The target is a HicB-like antitoxin domain-containing protein from Coccomyxa: MVAYTYQVAVTQDDDSEMTGFCPEAKVTCKAGKQDELKVKMAQEIAKSWEEHRTNGWPEPKPATKRSEADIESDYDNNFFLCVMNVPVDV

The starting binder is a nanobody, numbered sequentially along its chain: QVKLEESGGGLVQAGGSLRLSCAASGRTSSIKLMGWFRQTPGKERELVAAIYWSGGSTHYADSVKGRFTISRDNAKSTVYLQMNSLKPEDTAVYYCAALDFEEDKTYWGPGTQVTVSS

Co-folded model of the target and the binder:
């Protein structure tokens, strides 16, 4: 079992619910709390890994680590909150 | 459902070129990846090349780097595999595949034979 850490961009609009996005696995989740979002993201990233492995697609490993400022630059509004580091055992 | 249709396989001399095409139809809006796999009898199917639908980044097996190029045409939901400098060891059935991110499911084409004669 190998552990990877993913950088997940977290956004929140005027609503109370946060959205997390992992570009490598193409996973989006929503949750009201950040610790809940982290668990959901880890679970969905792991599911993506299983499909990639089963069929021989390129493994959705984390990309080269980016600074929070660099990741924030992909977002053009005030909805960006932070980058969440999500460990996933695969 | 995603439906894949392949074309462009056949017989070619070593050193020659072929271009494979794969058209995707159906629910194509959630495709994450498309690509080409190949399989020879007695061996497991192996990834040849893949392209991410968003952003267009590519991945190649080491054995084909520099010889094969994957590309796409978003207007037609079509991917291509340009195969140059073909070798007898490239002989295989080539399968188009698409990975859907909403269902985390892989769809497969029927396969097309590529035969490279020495």
């Amino acid at each position: 079992m190998v552990a990877y850490t993913y950088q997940v961009a977290v956004t929140q609009d005027d609503d109370s619910e946060m959205t997390g996005f992992c570009p490598e696995a193409k996973v989006t989740c929503k949750a009201g709390k950040q610790d809940e979002l982290k668990v959901k993201m880890a679970q969905e990233i792991a599911k993506s890994w299983e499909e990639h492995r089963t069929n021989g697609w390129p493994e959705p490993k984390p990309a080269t680590k980016r600074s929070e400022a660099d990741i924030e630059s992909d977002y053009d509004n005030n909805f960006f909150l932070c980058v969440m580091n999500v460990p996933v055992d695969v | 459902q995603v439906k894949l249709e392949e074309s462009g396989g056949g017989l070619v001399q070593a050193g020659g070129s072929l271009r494979l095409s794969c058209a995707a139809s159906g629910r194509t809006s959630s495709i994450k990846l498309m690509g080409w796999f190949r399989q020879t009898p007695g061996k497991e199917r192996e990834l040849v090349a893949a392209i991410y639908w968003s952003g267009g980044s590519t991945h190649y097996a080491d054995s084909v780097k520099g010889r094969f190029t994957i590309s796409r045409d978003n207007a037609k939901s079509t991917v291509y595999l340009q195969m140059n400098s073909l070798k007898p060891e490239d002989t295989a059935v080539y399968y188009c595949a698409a990975l859907d991110f909403e269902e985390d499911k892989t769809y497969w084409g029927p396969g097309t034979q590529v035969t490279v004669s020495s």

Every structure and change in binding described here is predicted by computation, and none has been measured.

What happens when the binder's CDR3 residue Phe101, which grazes the target's Lys26, becomes Asp? Predicted affinity is about the same, and the starting design remains the current lead. Asp101 also only brushes Lys26, apparently too loosely to profit from the opposite charge.

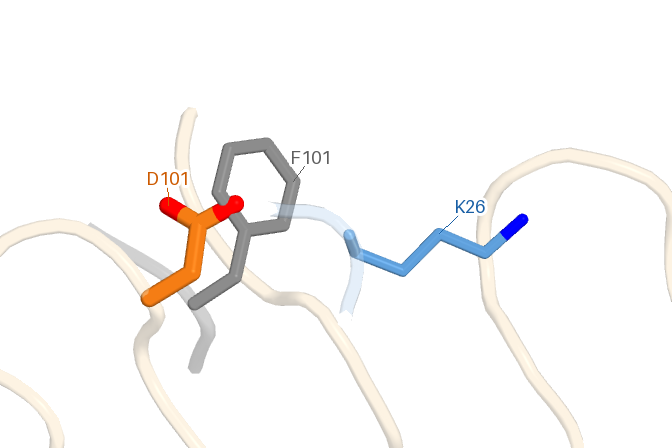
Phe101 to Asp near the target's Lys26, with the old side chain gray, the new one orange and target residues blue. Dashes in these pictures mark polar contacts in a single prediction; the text counts only contacts that most of the models share.

What about Lys32 to Ser, Gly35 to Glu and Leu99 to Phe together? In CDR1, Lys32 lies against the target's Lys26 and hydrogen-bonds to its Ser48, His52 and Ala25 backbone, while Gly35 skims its Trp57. In CDR3, Leu99 rests on the target's Glu51, His52 and Trp57. This mutant is expected to be a far weaker binder. It cannot be placed reliably on the target, perhaps through lost hydrogen bonds or crowding around Trp57.

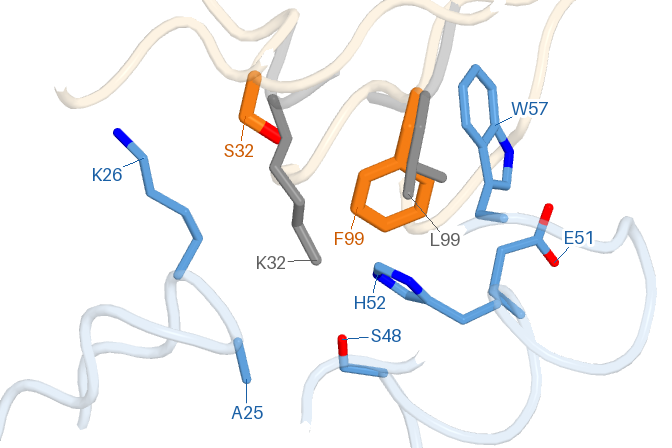
Lys32 to Ser and Leu99 to Phe, overlaid beside the target's Ala25, Lys26, Ser48, Glu51, His52 and Trp57.

CDR3's Thr106 hydrogen-bonds to the target's Glu51, Asn55 and Trp57, so how does Thr106 to Ile fare? Predicted affinity is far lower, with no dependable binding arrangement. Isoleucine is branched like threonine but lacks its hydroxyl, which suggests that the hydroxyl's bonds matter.

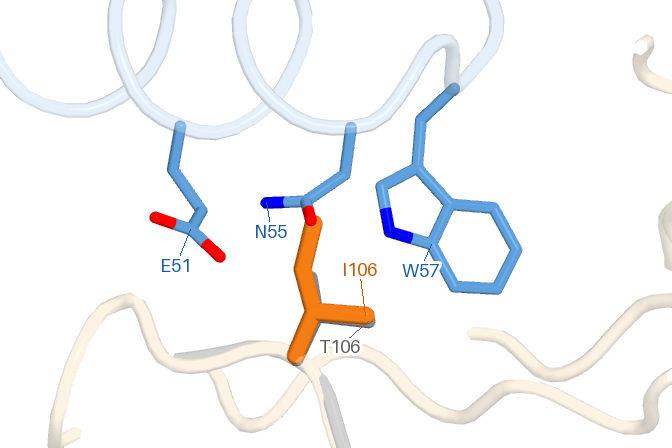
Thr106 to Ile, overlaid beside the target's Glu51, Asn55 and Trp57.

What does Leu33 to Tyr do, where CDR1 leans on the target's Trp57? Expected affinity hardly changes, so leucine stays. Tyr33 reaches the target's His52 and Pro58 too, and the binder's Tyr52 gains a hydrogen bond to the target's Pro23 backbone. The ring evidently fits, but extra contacts need not bring a gain.

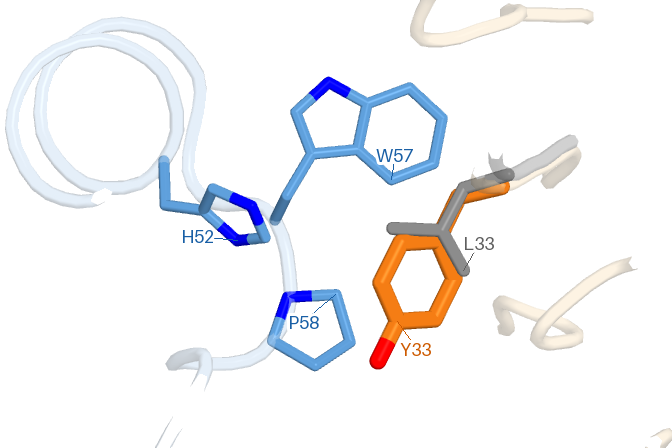
Leu33 to Tyr with the target's His52, Trp57 and Pro58.

How about Gly35 to Thr, beside the target's Trp57, with Asp104 to Asn, where CDR3 holds a negative charge near the target's Glu44? By the model, this mutant is far less likely to bind, and its placement is uncertain. Removing a repulsion ought to be benign, so bulk at position 35 is the likelier cause, though neither substitution is tested alone.

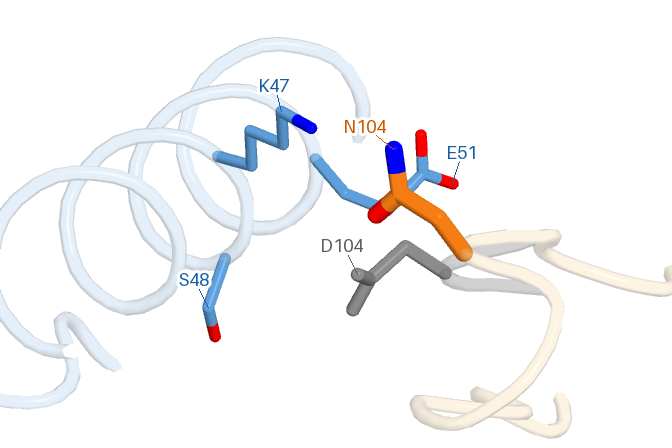
Asp104 to Asn, overlaid beside the target's Lys47, Ser48 and Glu51.

What follows from Ala97 to Leu, Ala98 to Val and Thr106 to Asp, all in CDR3 and all touching the target's Trp57, Ala98 only faintly? The combination is expected to hurt badly. No trustworthy complex emerges: larger side chains may crowd the tryptophan, and Asp106 may repel the target's Glu51.

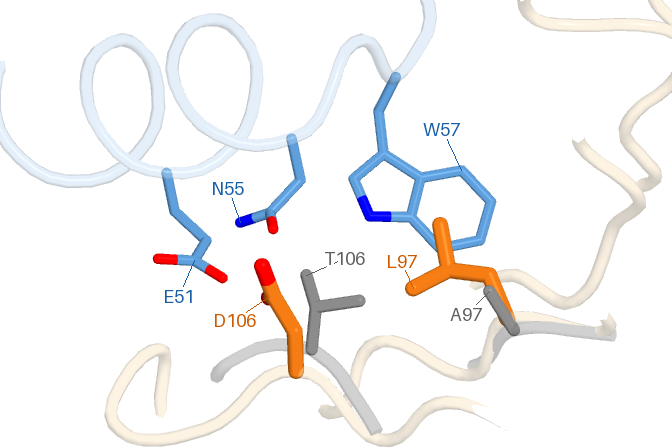
Thr106 to Asp and Ala97 to Leu, overlaid beside the target's Glu51, Asn55 and Trp57.

And Ser54 to Glu, where CDR2 grazes the target's Lys26, with Asp104 to Arg, near its Glu44? Predicted affinity is higher, and this mutant becomes the current lead. Arg104 forms a salt bridge with Glu44 and lies along the target's Lys47, while Glu54 still only brushes Lys26. The binder's Phe101 settles against the target's Lys26 and His52, though its Lys32 loses hydrogen bonds to the target's Ala25 and Ser48. Turning repulsion into attraction is a plausible reason, but the substitutions are not separated.

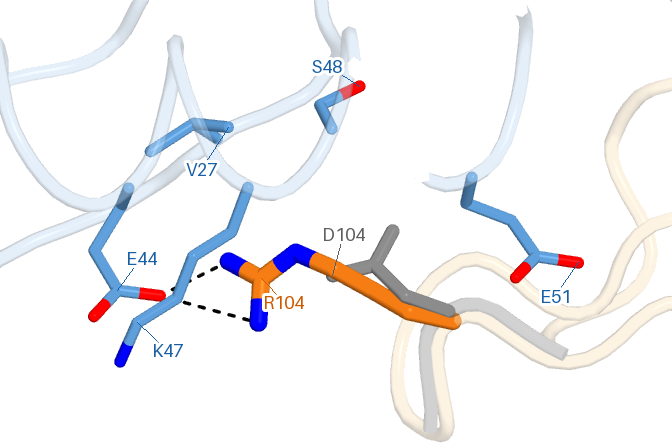
Asp104 to Arg with the target's Val27, Glu44, Lys47, Ser48 and Glu51.

Leu33, Leu99 and Thr106 of the binder all meet the target's Trp57, so what comes of Leu33 to Val, Leu99 to Ile and Thr106 to Arg? They are expected to reduce affinity sharply. With no reliable structure, one can only suspect the lost hydroxyl or altered packing around the ring.

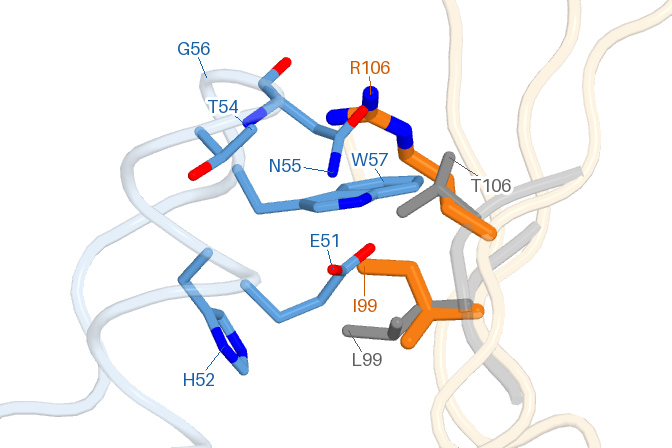
Thr106 to Arg and Leu99 to Ile, overlaid beside the target's Glu51, His52, Asn55 and Trp57.

What if Thr106 to Arg comes instead with Lys105 to His, at a CDR3 position just reaching the target's Glu51? Predicted affinity is far lower, and the binder's position is unresolved. Both leucines are intact here, which strengthens the suspicion that Thr106 is hard to replace.

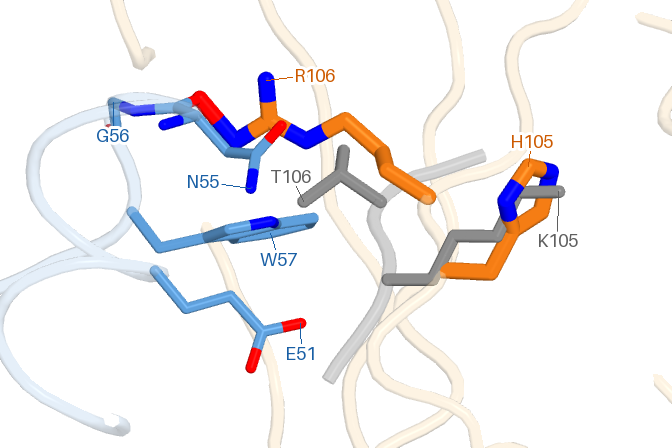
Thr106 to Arg and Lys105 to His with the target's Glu51, Asn55, Gly56 and Trp57.

How does Tyr52 to Arg fare, at a CDR2 position in light contact with the target's Lys26 and Pro58? The mutant is expected to be a much weaker binder and finds no convincing placement. Possibly the new positive charge sits poorly near the target's Lys26 and the binder's own Lys32.

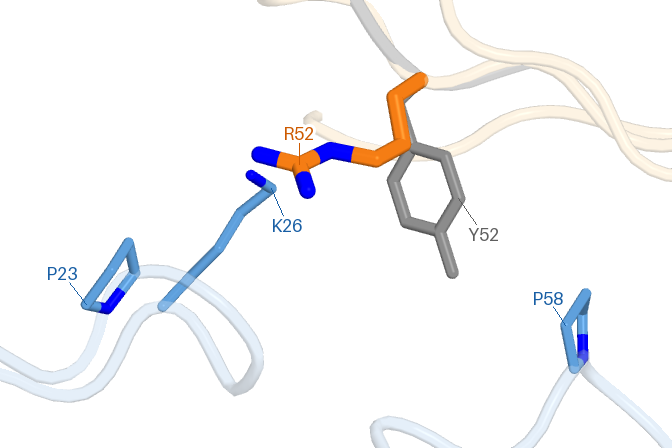
Tyr52 to Arg, overlaid beside the target's Pro23, Lys26 and Pro58.

What of Gly35 to Leu, His59 to Gln and Phe101 to Tyr? Gly35 borders the target's Trp57, CDR2's His59 rests on its Pro58, and Phe101 covers its Ala25, Lys26 and His52. Together they are expected to hurt. The binder docks differently, with Tyr101 against the target's Asp14 and Phe79, Gln59 grazing its Ser16 and Gly32, and Leu35 making no lasting contact. Leucine may not fit the original arrangement.

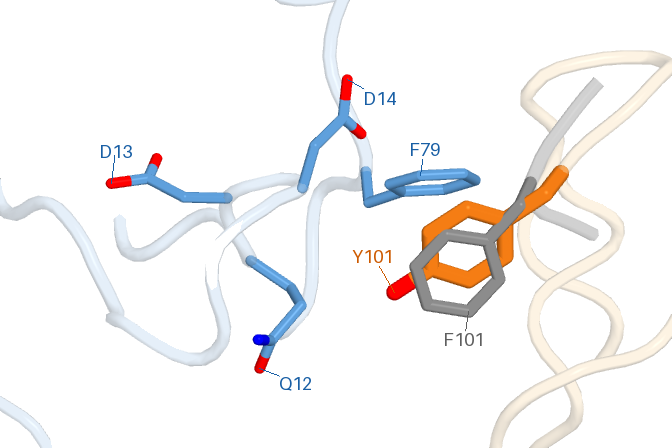
Phe101 to Tyr, overlaid beside the target's Gln12, Asp13, Asp14 and Phe79.

What does Ser57 to Gly do, at a CDR2 position with no consistent target contact? It is expected to enhance affinity, and it joins the current lead. Gly57 has no steady partner either, but the binder's Glu54 gains a backbone hydrogen bond to the target's Lys26, and its framework Phe37 meets the target's Asn55. Glycine's flexibility may let the loop settle more favorably.

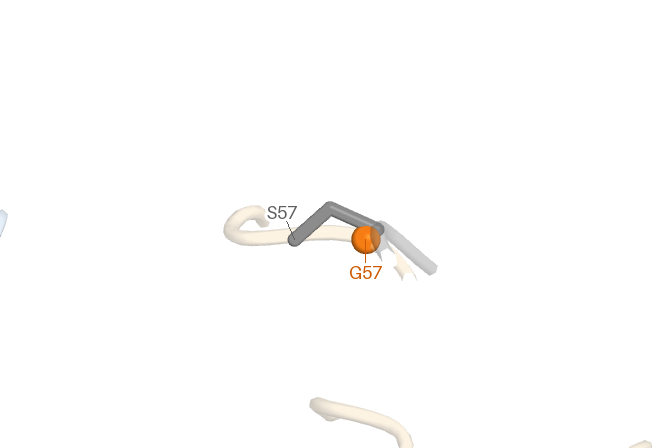
Ser57 to Gly, with no target residue near enough to draw.

How about Leu33 to Ala with Gly35 to Ala, the former resting on the target's Trp57 and the latter skimming it? Predicted affinity is far lower. Both alanines contact Trp57, but the binder's Phe37 loses that ring, and its Tyr52 packing and Glu54 backbone bond with the target's Lys26 disappear. Redistributing bulk seems to unseat the tryptophan.

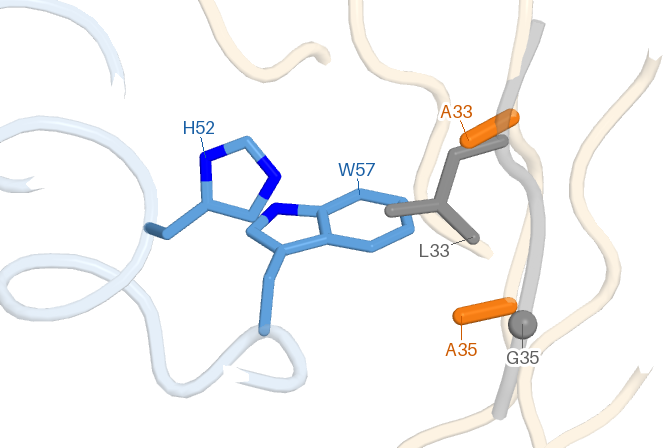
Leu33 to Ala and Gly35 to Ala with the target's His52 and Trp57.

What if Leu33 to Tyr and Gly35 to Ile, both beside the target's Trp57, accompany Arg104 to Val, at the salt bridge to its Glu44? By the model, binding is far less likely, with no well-defined complex. Tyr33 alone is tolerated in the starting design, so suspicion falls on crowding at 35 and the lost charge pair.

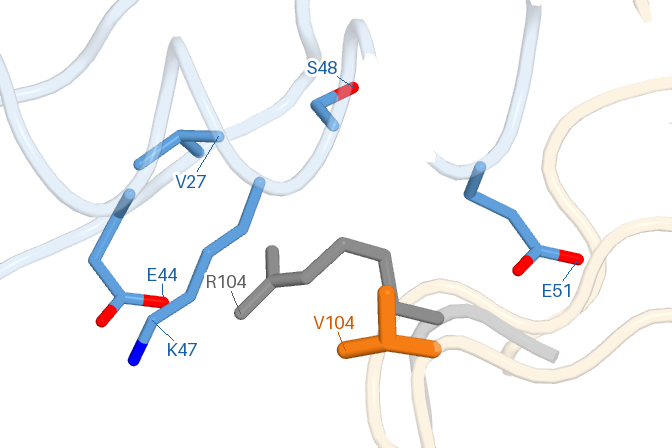
Arg104 to Val, overlaid beside the target's Val27, Glu44, Lys47, Ser48 and Glu51.

In the current lead, Tyr52 lies against the target's Lys26, so what does Tyr52 to Gly do? It is expected to reduce affinity. Gly52 makes no stable contact, and the missing packing probably explains the cost.

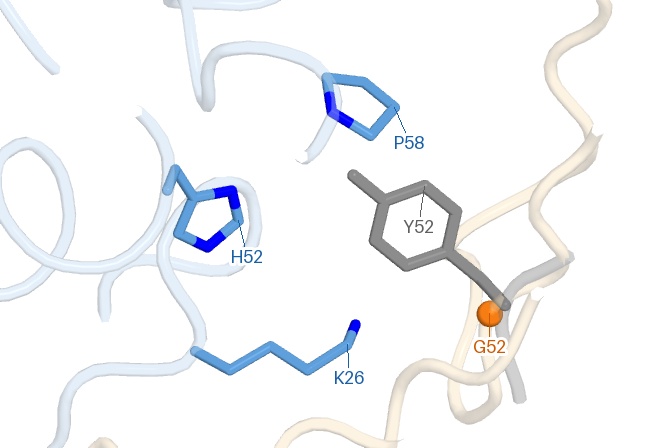
Tyr52 to Gly with the target's Lys26, His52 and Pro58.

What about Lys32 to Tyr, Tyr52 to Arg and Gly55 to Ser, where Lys32 and Tyr52 press on the target's Lys26 and CDR2's Gly55 brushes it? This mutant is expected to be a stronger binder and becomes the current lead. Tyr32 lies against the target's Lys26 and His52, hydrogen-bonding to the latter. Arg52 hydrogen-bonds to the target's Glu24 backbone, Glu54 trades its backbone bond for a salt bridge with Lys26, and Ser55 has no regular partner. Since Arg52 alone is predicted to hurt badly, context matters: removing Lys32's positive charge may make arginine acceptable, though no mutant isolates this.

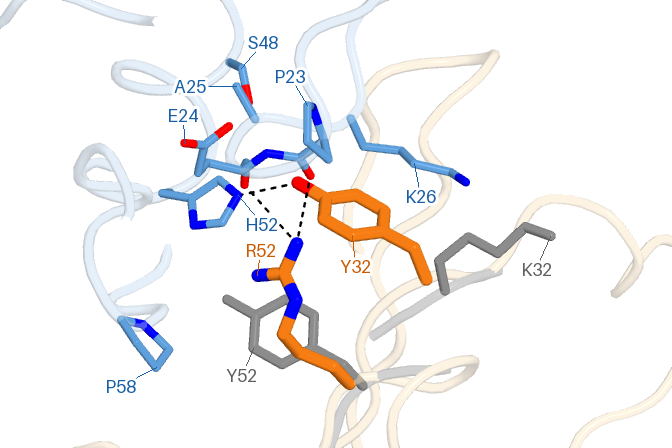
Lys32 to Tyr and Tyr52 to Arg with target residues including Glu24, Lys26 and His52.

How does Ala97 to Ile fare, where CDR3 sits against the target's Trp57? Predicted affinity is far lower, and no credible docking is found. The space probably holds a methyl group and little more.

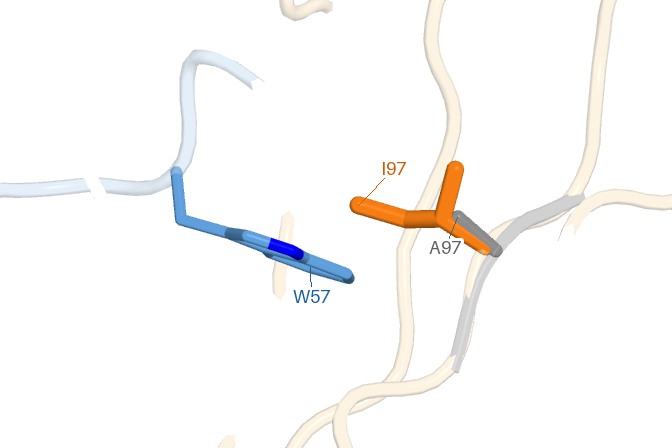
Ala97 to Ile, overlaid beside the target's Trp57.

The best design overall, expected to be a far stronger binder than the start, carries Lys32 to Tyr, Tyr52 to Arg, Ser54 to Glu, Gly55 to Ser, Ser57 to Gly and Asp104 to Arg: QVKLEESGGGLVQAGGSLRLSCAASGRTSSIYLMGWFRQTPGKERELVAAIRWESGGTHYADSVKGRFTISRDNAKSTVYLQMNSLKPEDTAVYYCAALDFEERKTYWGPGTQVTVSS

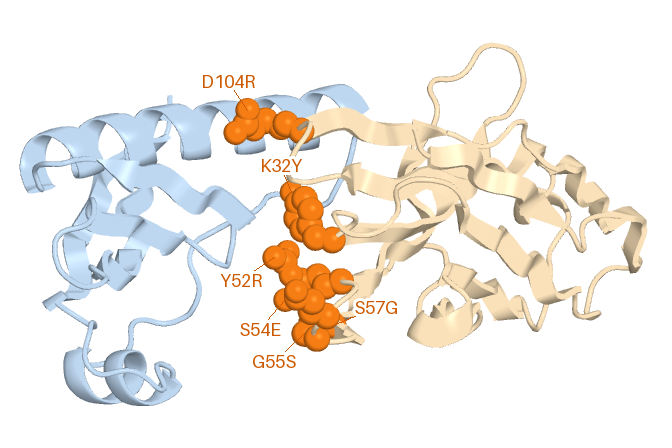
The final complex, with the target pale blue, the binder pale orange and side chains that differ from the start as orange spheres.

The predictions favor a snug, mostly nonpolar pocket for the target's Trp57, lined by the binder's Leu33, Phe37 and Leu99, with small Gly35 and Ala97 leaving room. The binder's Leu47, Ala50 and His59 cover the neighboring Pro58 of the target. Along the target's helix, they favor Thr106, whose small polar side chain suits Glu51 and Asn55, and a positive residue at binder position 104 facing Glu44. Around the target's Lys26, they favor aromatic Tyr32, Arg52 and acidic Glu54 as a set, with glycine at binder position 57.

They argue against added bulk at binder positions 35 and 97, replacing Thr106, stripping the side chain from 52, or putting arginine there while Lys32 remains. The caution about position 35 rests entirely on mutants with several substitutions.